Target, the transposon-encoded protein TnpV from Tumebacillus: MNEFNQSPFTEAFAYDTRLGIYVLRPDLHWGQFSEADQKRIGSKWVLICSALTDRVADLEVQMMDALERMYSAKDEEEMHQLNNEMMEYASIACDLNILARKVYDDLAKAHF

Starting nanobody, numbered sequentially along its chain: EVQLVESGGGLVQAGGSLRLSCVASGIDFSNHLLAWYRQPPGNERDWVATILSSIIKYADSVKGRFTVSRDNAKNTLYLQMNSLEPEDTATYYCWDKYAKIWGQGTLVTVSS

Computed backbone of the complex, before any changes:
């Protein structure tokens, strides 16, 4: 069941395909929601922020796994593939950390 | 609309096999941490298996009998279940850790 397809979440959140997570809609007017719905949206937003943290932690695990596999690499091509994989993970993690900062800043400004 | 849809459940005799599918729509989940969970009748939802890139982990109760795989071109996660036992009877759910969404579930019944 995808709760983001149901009110009030469908009005408050949009799926970000680049990041792989739901984020608050940029033009959201909090006044359109009841006080109870604002609390529900806020609670869901906190859970989404943990998804950013979870994904960065998982990328760190993936980077460590790739590093371990490099010690067992059989040729230069496999080494290059694993290095590129690690660089991609690091790049994604950097982007997620930057976005998490912006998301937390927006949350700190929102009235819940 | 983003959703996960499980299929492939049914009635099977003990010792039999089933393959479950989880198809994602509205997202590309190829780099996501995906999991299978199951909920036996009257019980809590239990973790079955997790896949992140090449890293696959299984619950002890299913190791050697269940295999997780995915087909990124079809945006589909699979659970191959062999040597099924009556204790495997449950509703099986697909979960995307980053999007924080569940599928609707598919029922597997293993008769003795």

The site combined the target's N-terminus, strands carrying Tyr15 and Gly20, and a helical face with Arg55, Asp58, Gln62 and Asp65. The nanobody's framework held the N-terminus, CDR1 lay against the strands, and CDR2 and CDR3 met the helical face. All structures and binding outcomes here were computed, not measured. Each candidate was built on the best design so far, called the parent.

H32M/S53L changed the binder's His32 in CDR1, which rested on target Gly20, and Ser53 in CDR2, which hydrogen-bonded to target Gln62. Predicted affinity fell far below the parent's. No reliable pose emerged. Replacing two polar side chains with hydrophobic ones may have cost hydrogen bonding and fit, but neither change was tested alone.

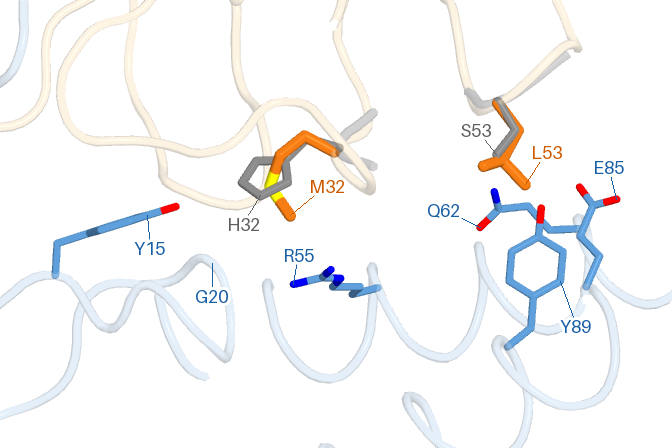
H32M/S53L overlaid on the parent's pose near target Gly20 and Gln62, with old side chains gray, new ones orange and target residues blue. The close-ups each come from a single predicted structure, whose polar contacts are dashed; the text goes by what most predictions agree on, which may be fewer bonds.

Y98F removed the hydroxyl from CDR3's Tyr98, which lay against target Arg55 and Asp58 and hydrogen-bonded to the latter. Against the target, this variant was predicted to perform far worse than the parent. It could not be placed with confidence. Since the ring remained, the hydroxyl's bond to Asp58 was probably a key anchor.

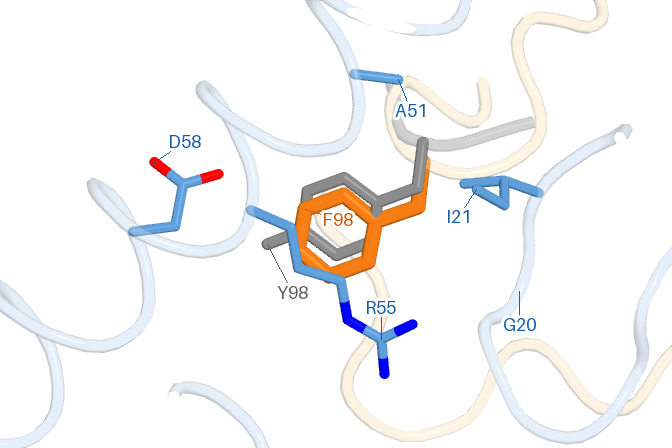
Y98F overlaid on the parent's pose, with target Arg55 and Asp58.

I27L/N31R altered two CDR1 residues: Ile27, which contacted target Tyr15, and Asn31, which only grazed target Arg55. The pair was predicted to stabilize the complex and was carried forward. Leu27 kept the Tyr15 contact, while Arg31 packed against target Tyr89 and bonded to Gln62 through its backbone. A longer side chain plausibly reached unused surface, though the gain belonged to both changes together.

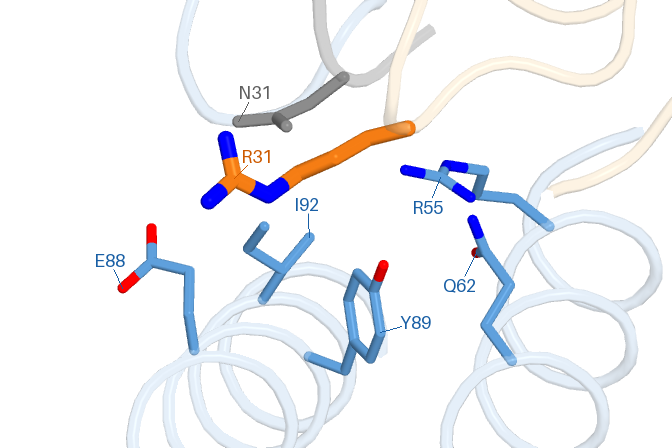
N31R with target Gln62, Glu88 and Tyr89.

K100D reversed the charge of CDR3's Lys100, which brushed target Phe4 and Ala51. The change was predicted to favor complex formation, and it joined the parent. Asp100 made only glancing contact with target Phe4 and Lys44, which explained little. Removing a positive charge near Lys44 may have helped.

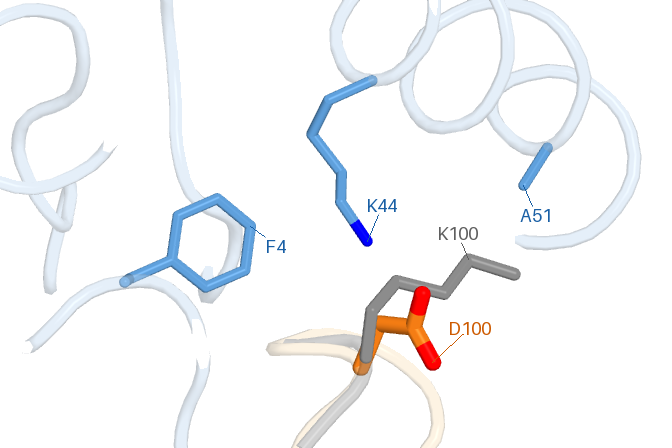
K100D with target Phe4, Lys44 and Ala51.

S54H/Y98Q replaced CDR2's Ser54, by then hydrogen-bonded to target Asp65, and Tyr98, which bonded to and packed against both Arg55 and Asp58. Modelled affinity diminished relative to the parent. The pose shifted: His54 found no lasting partner, Gln98 bonded to target Glu60 instead, and the binder's His32 left Gly20. Giving up two polar anchors at once probably let the nanobody slide.

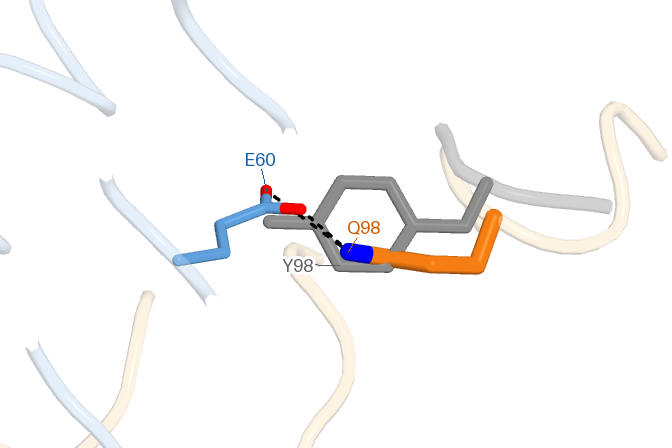
Y98Q with target Glu60, the parent overlaid on the new pose.

I101L moved a methyl branch in CDR3's Ile101, which sat against target Asn2. In the prediction, the variant performed much worse than the parent. Leu101 still touched Asn2, but a backbone hydrogen bond between the binder's Ala99 and target Gly20 disappeared. Isoleucine's branching may have helped shape the loop, although the contacts hardly accounted for so large a drop.

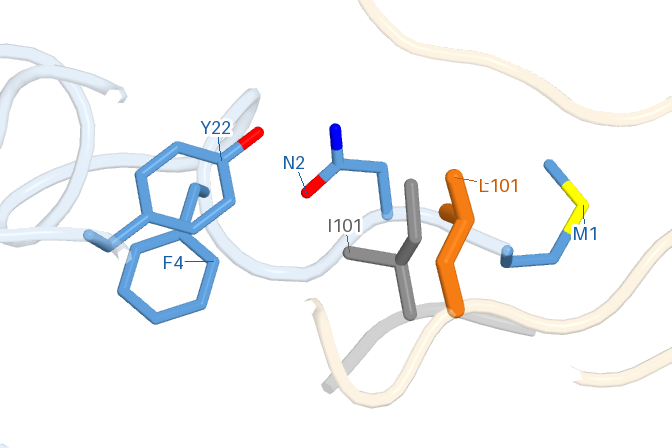
I101L with target Met1, Asn2, Phe4 and Tyr22.

I55N/Y98D changed CDR2's Ile55, which leaned on target Asp65, and Tyr98, the partner of Arg55 and Asp58. The computed outcome was a strongly destabilized complex. Asn55 scarcely reached target Val61. Asp98 formed a salt bridge with Arg55 but also sat close to Asp58, so repulsion may have offset the attraction, alongside the lost packing at binder position 55.

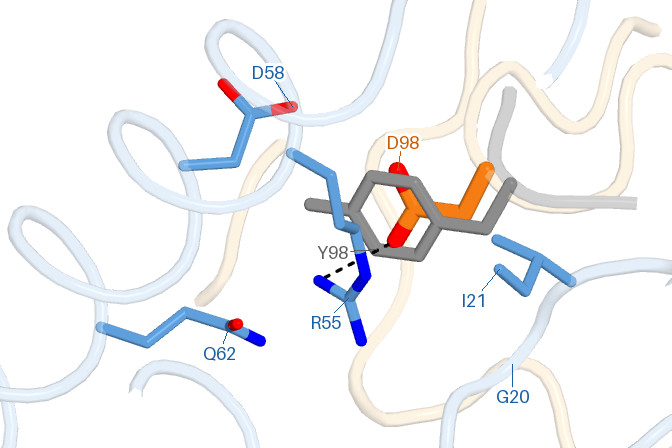
Y98D with target Arg55 and Asp58.

Y98K put a positive charge in place of the tyrosine that engaged target Arg55 and Asp58. The change was predicted to strongly disfavor complex formation. The nanobody adopted a different pose, where Lys98 had no persistent target contact. This mixed-charge patch seemed to suit a neutral ring with a hydroxyl better than either charge, each of which would face a like-charged neighbor.

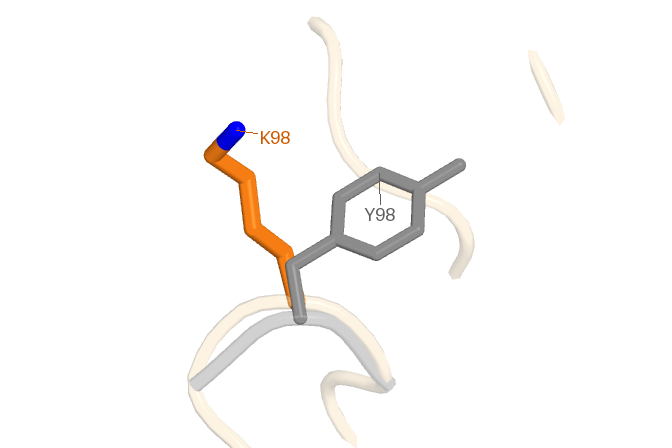
Y98K with the parent overlaid on the new pose and no target residue near enough to draw.

L52H changed CDR2's Leu52, which nestled against target Asp58, Val61 and Gln62. Expected affinity declined from the parent's. His52 gained a hydrogen bond to Gln62 but lost Val61, while new bonds joined the binder's His32 to target Tyr15 and its Ser53 to Asp65. The extra hydrogen bonds apparently did not repay the loss of leucine's aliphatic fit.

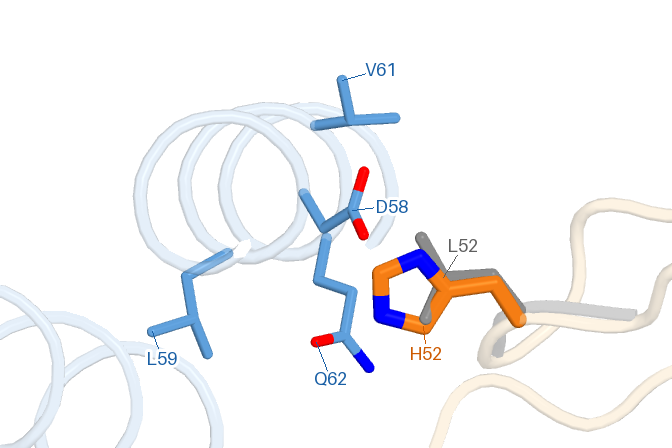
L52H with target Asp58, Val61 and Gln62.

L52Y/A99T replaced that same leucine and CDR3's Ala99, whose backbone bonded to target Gly20. The variant's modelled performance was far below the parent's. Tyr52 kept all three packing partners and bonded to Gln62 and the Asp58 backbone, while Thr99 met target Tyr15 and Tyr22. However, the binder's Leu27 lost Tyr15, and Arg31 lost Gln62 and Tyr89. The added bulk may have pried CDR1 away.

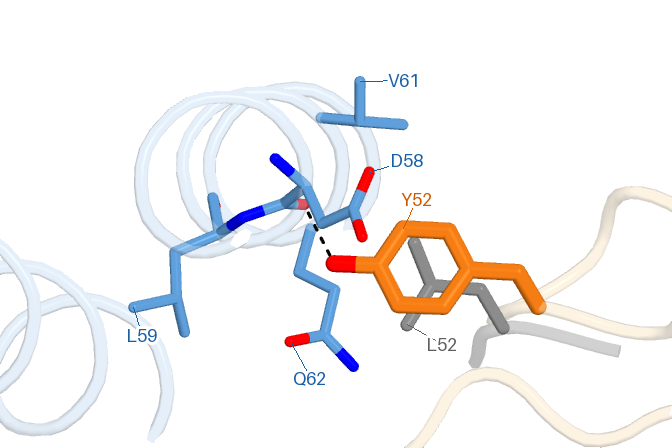
L52Y with target Asp58, Val61 and Gln62.

S54K/Y98Q/A99L changed three binder residues that hydrogen-bonded to the target: Ser54 to Asp65, Tyr98 to Arg55 and Asp58, and Ala99 to Gly20. The combination was predicted to destabilize the complex severely. No dependable pose was found. Losing the tyrosine was a likely contributor, but the three effects could not be separated.

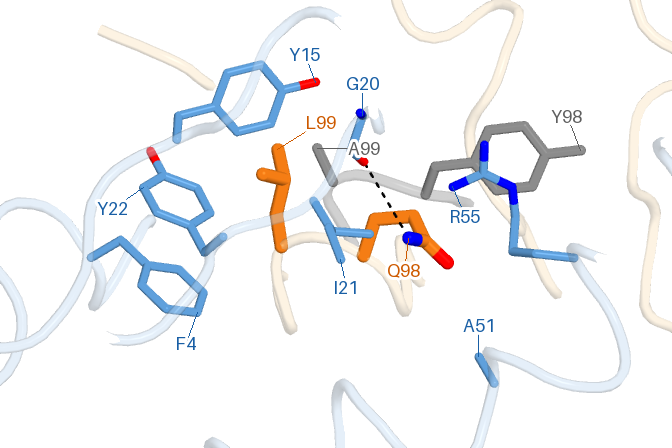
Y98Q/A99L with target Tyr15, Gly20, Tyr22 and Arg55.

I55Y enlarged the CDR2 residue resting on target Asp65. The change was expected to leave complex formation essentially unaffected, and the parent was retained. Tyr55 kept Asp65 and added Val61, suggesting room for a ring but little reward for it.

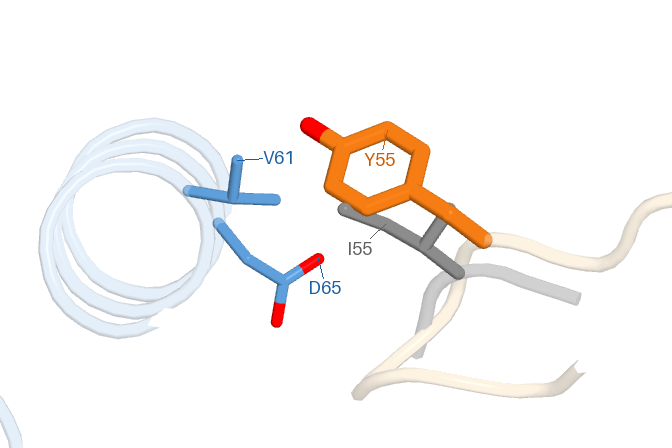
I55Y with target Val61 and Asp65.

R31F/I55G changed the binder's Arg31, which contacted target Gln62 and Tyr89 and by then had a salt bridge to Glu88, along with Ile55 beside Asp65. Computed affinity dropped sharply. Phe31 retained only Tyr89, Gly55 made no stable contact, and the binder's Leu52 lost all three partners. Glycine may have loosened CDR2, so the result did not rule out a ring at position 31.

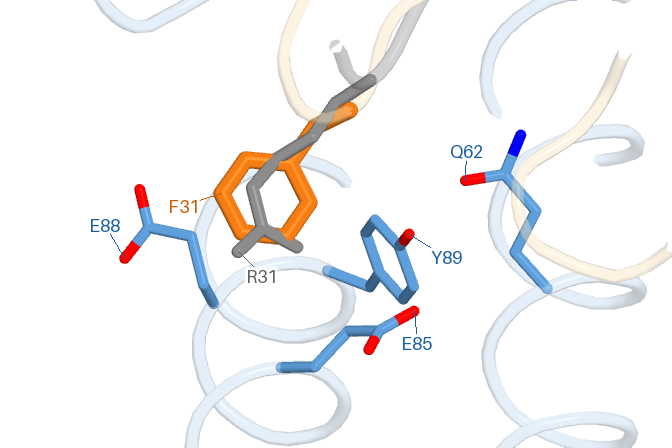
R31F with target Gln62, Glu88 and Tyr89.

L27I/R31Y/D100L changed the binder's Leu27 on target Tyr15, Arg31 on Gln62, Glu88 and Tyr89, and Asp100, which skimmed Phe4 and Lys44. This variant was predicted to outperform the parent and replaced it. Ile27 held Tyr15, and Tyr31 kept Gln62 and Tyr89 without the salt bridge. Leu100 settled against target Leu47, Ile48 and Ala51, and the binder's Lys97 gained packing on Asp54, although Ala99 lost its bond to Gly20. Covering that hydrophobic patch was a plausible source of the gain, but no variant isolated it.

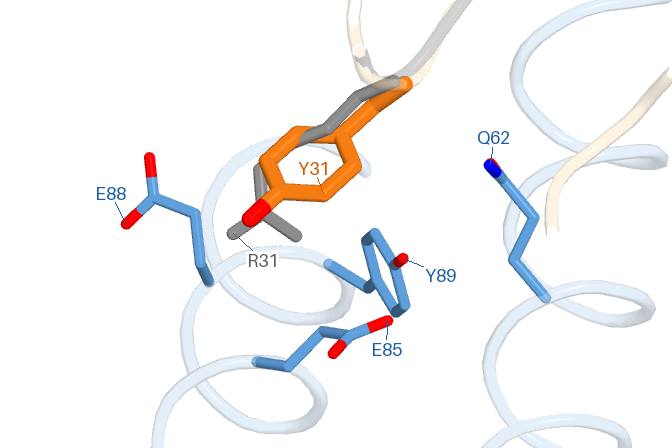
R31Y with target Gln62, Glu88 and Tyr89.

I55N/K97H/A99G changed the binder's Ile55 on target Asp65, Lys97, salt-bridged to Asp54 and Asp58, and Ala99, lightly touching Phe4, Tyr15, Gly20 and Tyr22. The predicted outcome was a much less stable complex. Its pose was too uncertain to read. A shorter, mostly neutral histidine would struggle to bridge two aspartates, though the other changes may also have contributed.

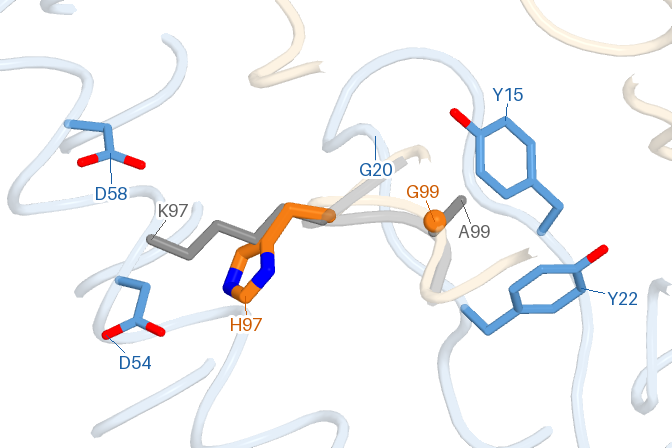
K97H/A99G overlaid on the parent's pose, with target Tyr15, Gly20, Asp54 and Asp58.

A99F placed a ring where the binder's Ala99 lay just within reach of target Phe4, Tyr15, Gly20 and Tyr22. The change was predicted to disfavor complex formation heavily. Phe99 packed against Tyr15, Gly20 and Tyr22, so the contacts alone did not explain the loss. The space may have been too tight for a ring without strain.

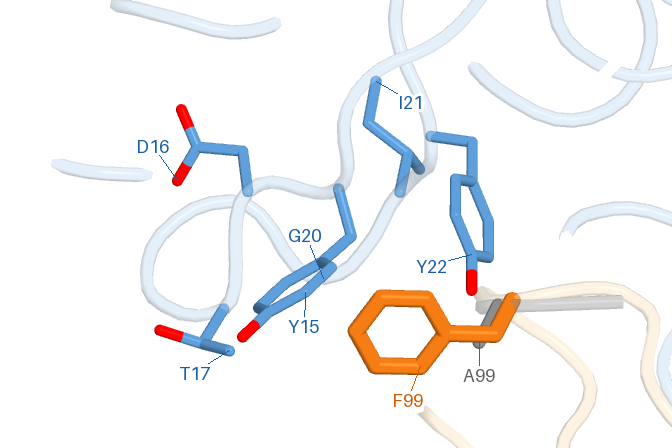
A99F with target Tyr15, Gly20 and Tyr22.

The best design overall was the L27I/R31Y/D100L candidate: EVQLVESGGGLVQAGGSLRLSCVASGIDFSYHLLAWYRQPPGNERDWVATILSSIIKYADSVKGRFTVSRDNAKNTLYLQMNSLEPEDTATYYCWDKYALIWGQGTLVTVSS

With Ile27 restored, it differed from the start only by N31Y/K100L. Its modelled interface was confident, and its predicted binding was far better than the starting nanobody's.

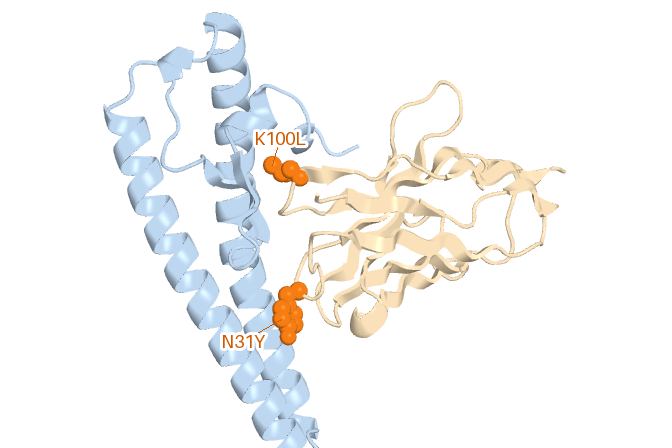
The final complex, target pale blue and binder pale orange, with side chains that differ from the start as orange spheres.

For this target, the predictions favored a CDR3 matched closely to the helical face: Tyr98, hydroxyl included, against Arg55 and Asp58, and Lys97 bridging Asp54 and Asp58. Beside these, they favored a small alanine at binder position 99, leucine at 100 over the target's Leu47, Ile48 and Ala51, and isoleucine at 101.

In CDR2, the preferred arrangement was aliphatic Leu52, small hydrogen-bonding serines at 53 and 54 facing target Gln62 and Asp65, and isoleucine or tyrosine at 55. In CDR1, it was an aliphatic residue at 27 on target Tyr15, His32 on Gly20, and a side chain at 31 large enough to reach Tyr89. Framework residues Glu1, Val2, Trp102 and Gly103 held the target's N-terminus but were never varied.

The predictions argued against replacing the binder's Tyr98, adding bulk at 99, putting histidine at 52 or swapping Ile101 for leucine. Shrinking residue 55 and replacing Lys97 also looked risky, though both were tested only in combinations. Extra contacts alone were a poor guide, since several candidates gained them and still lost predicted affinity.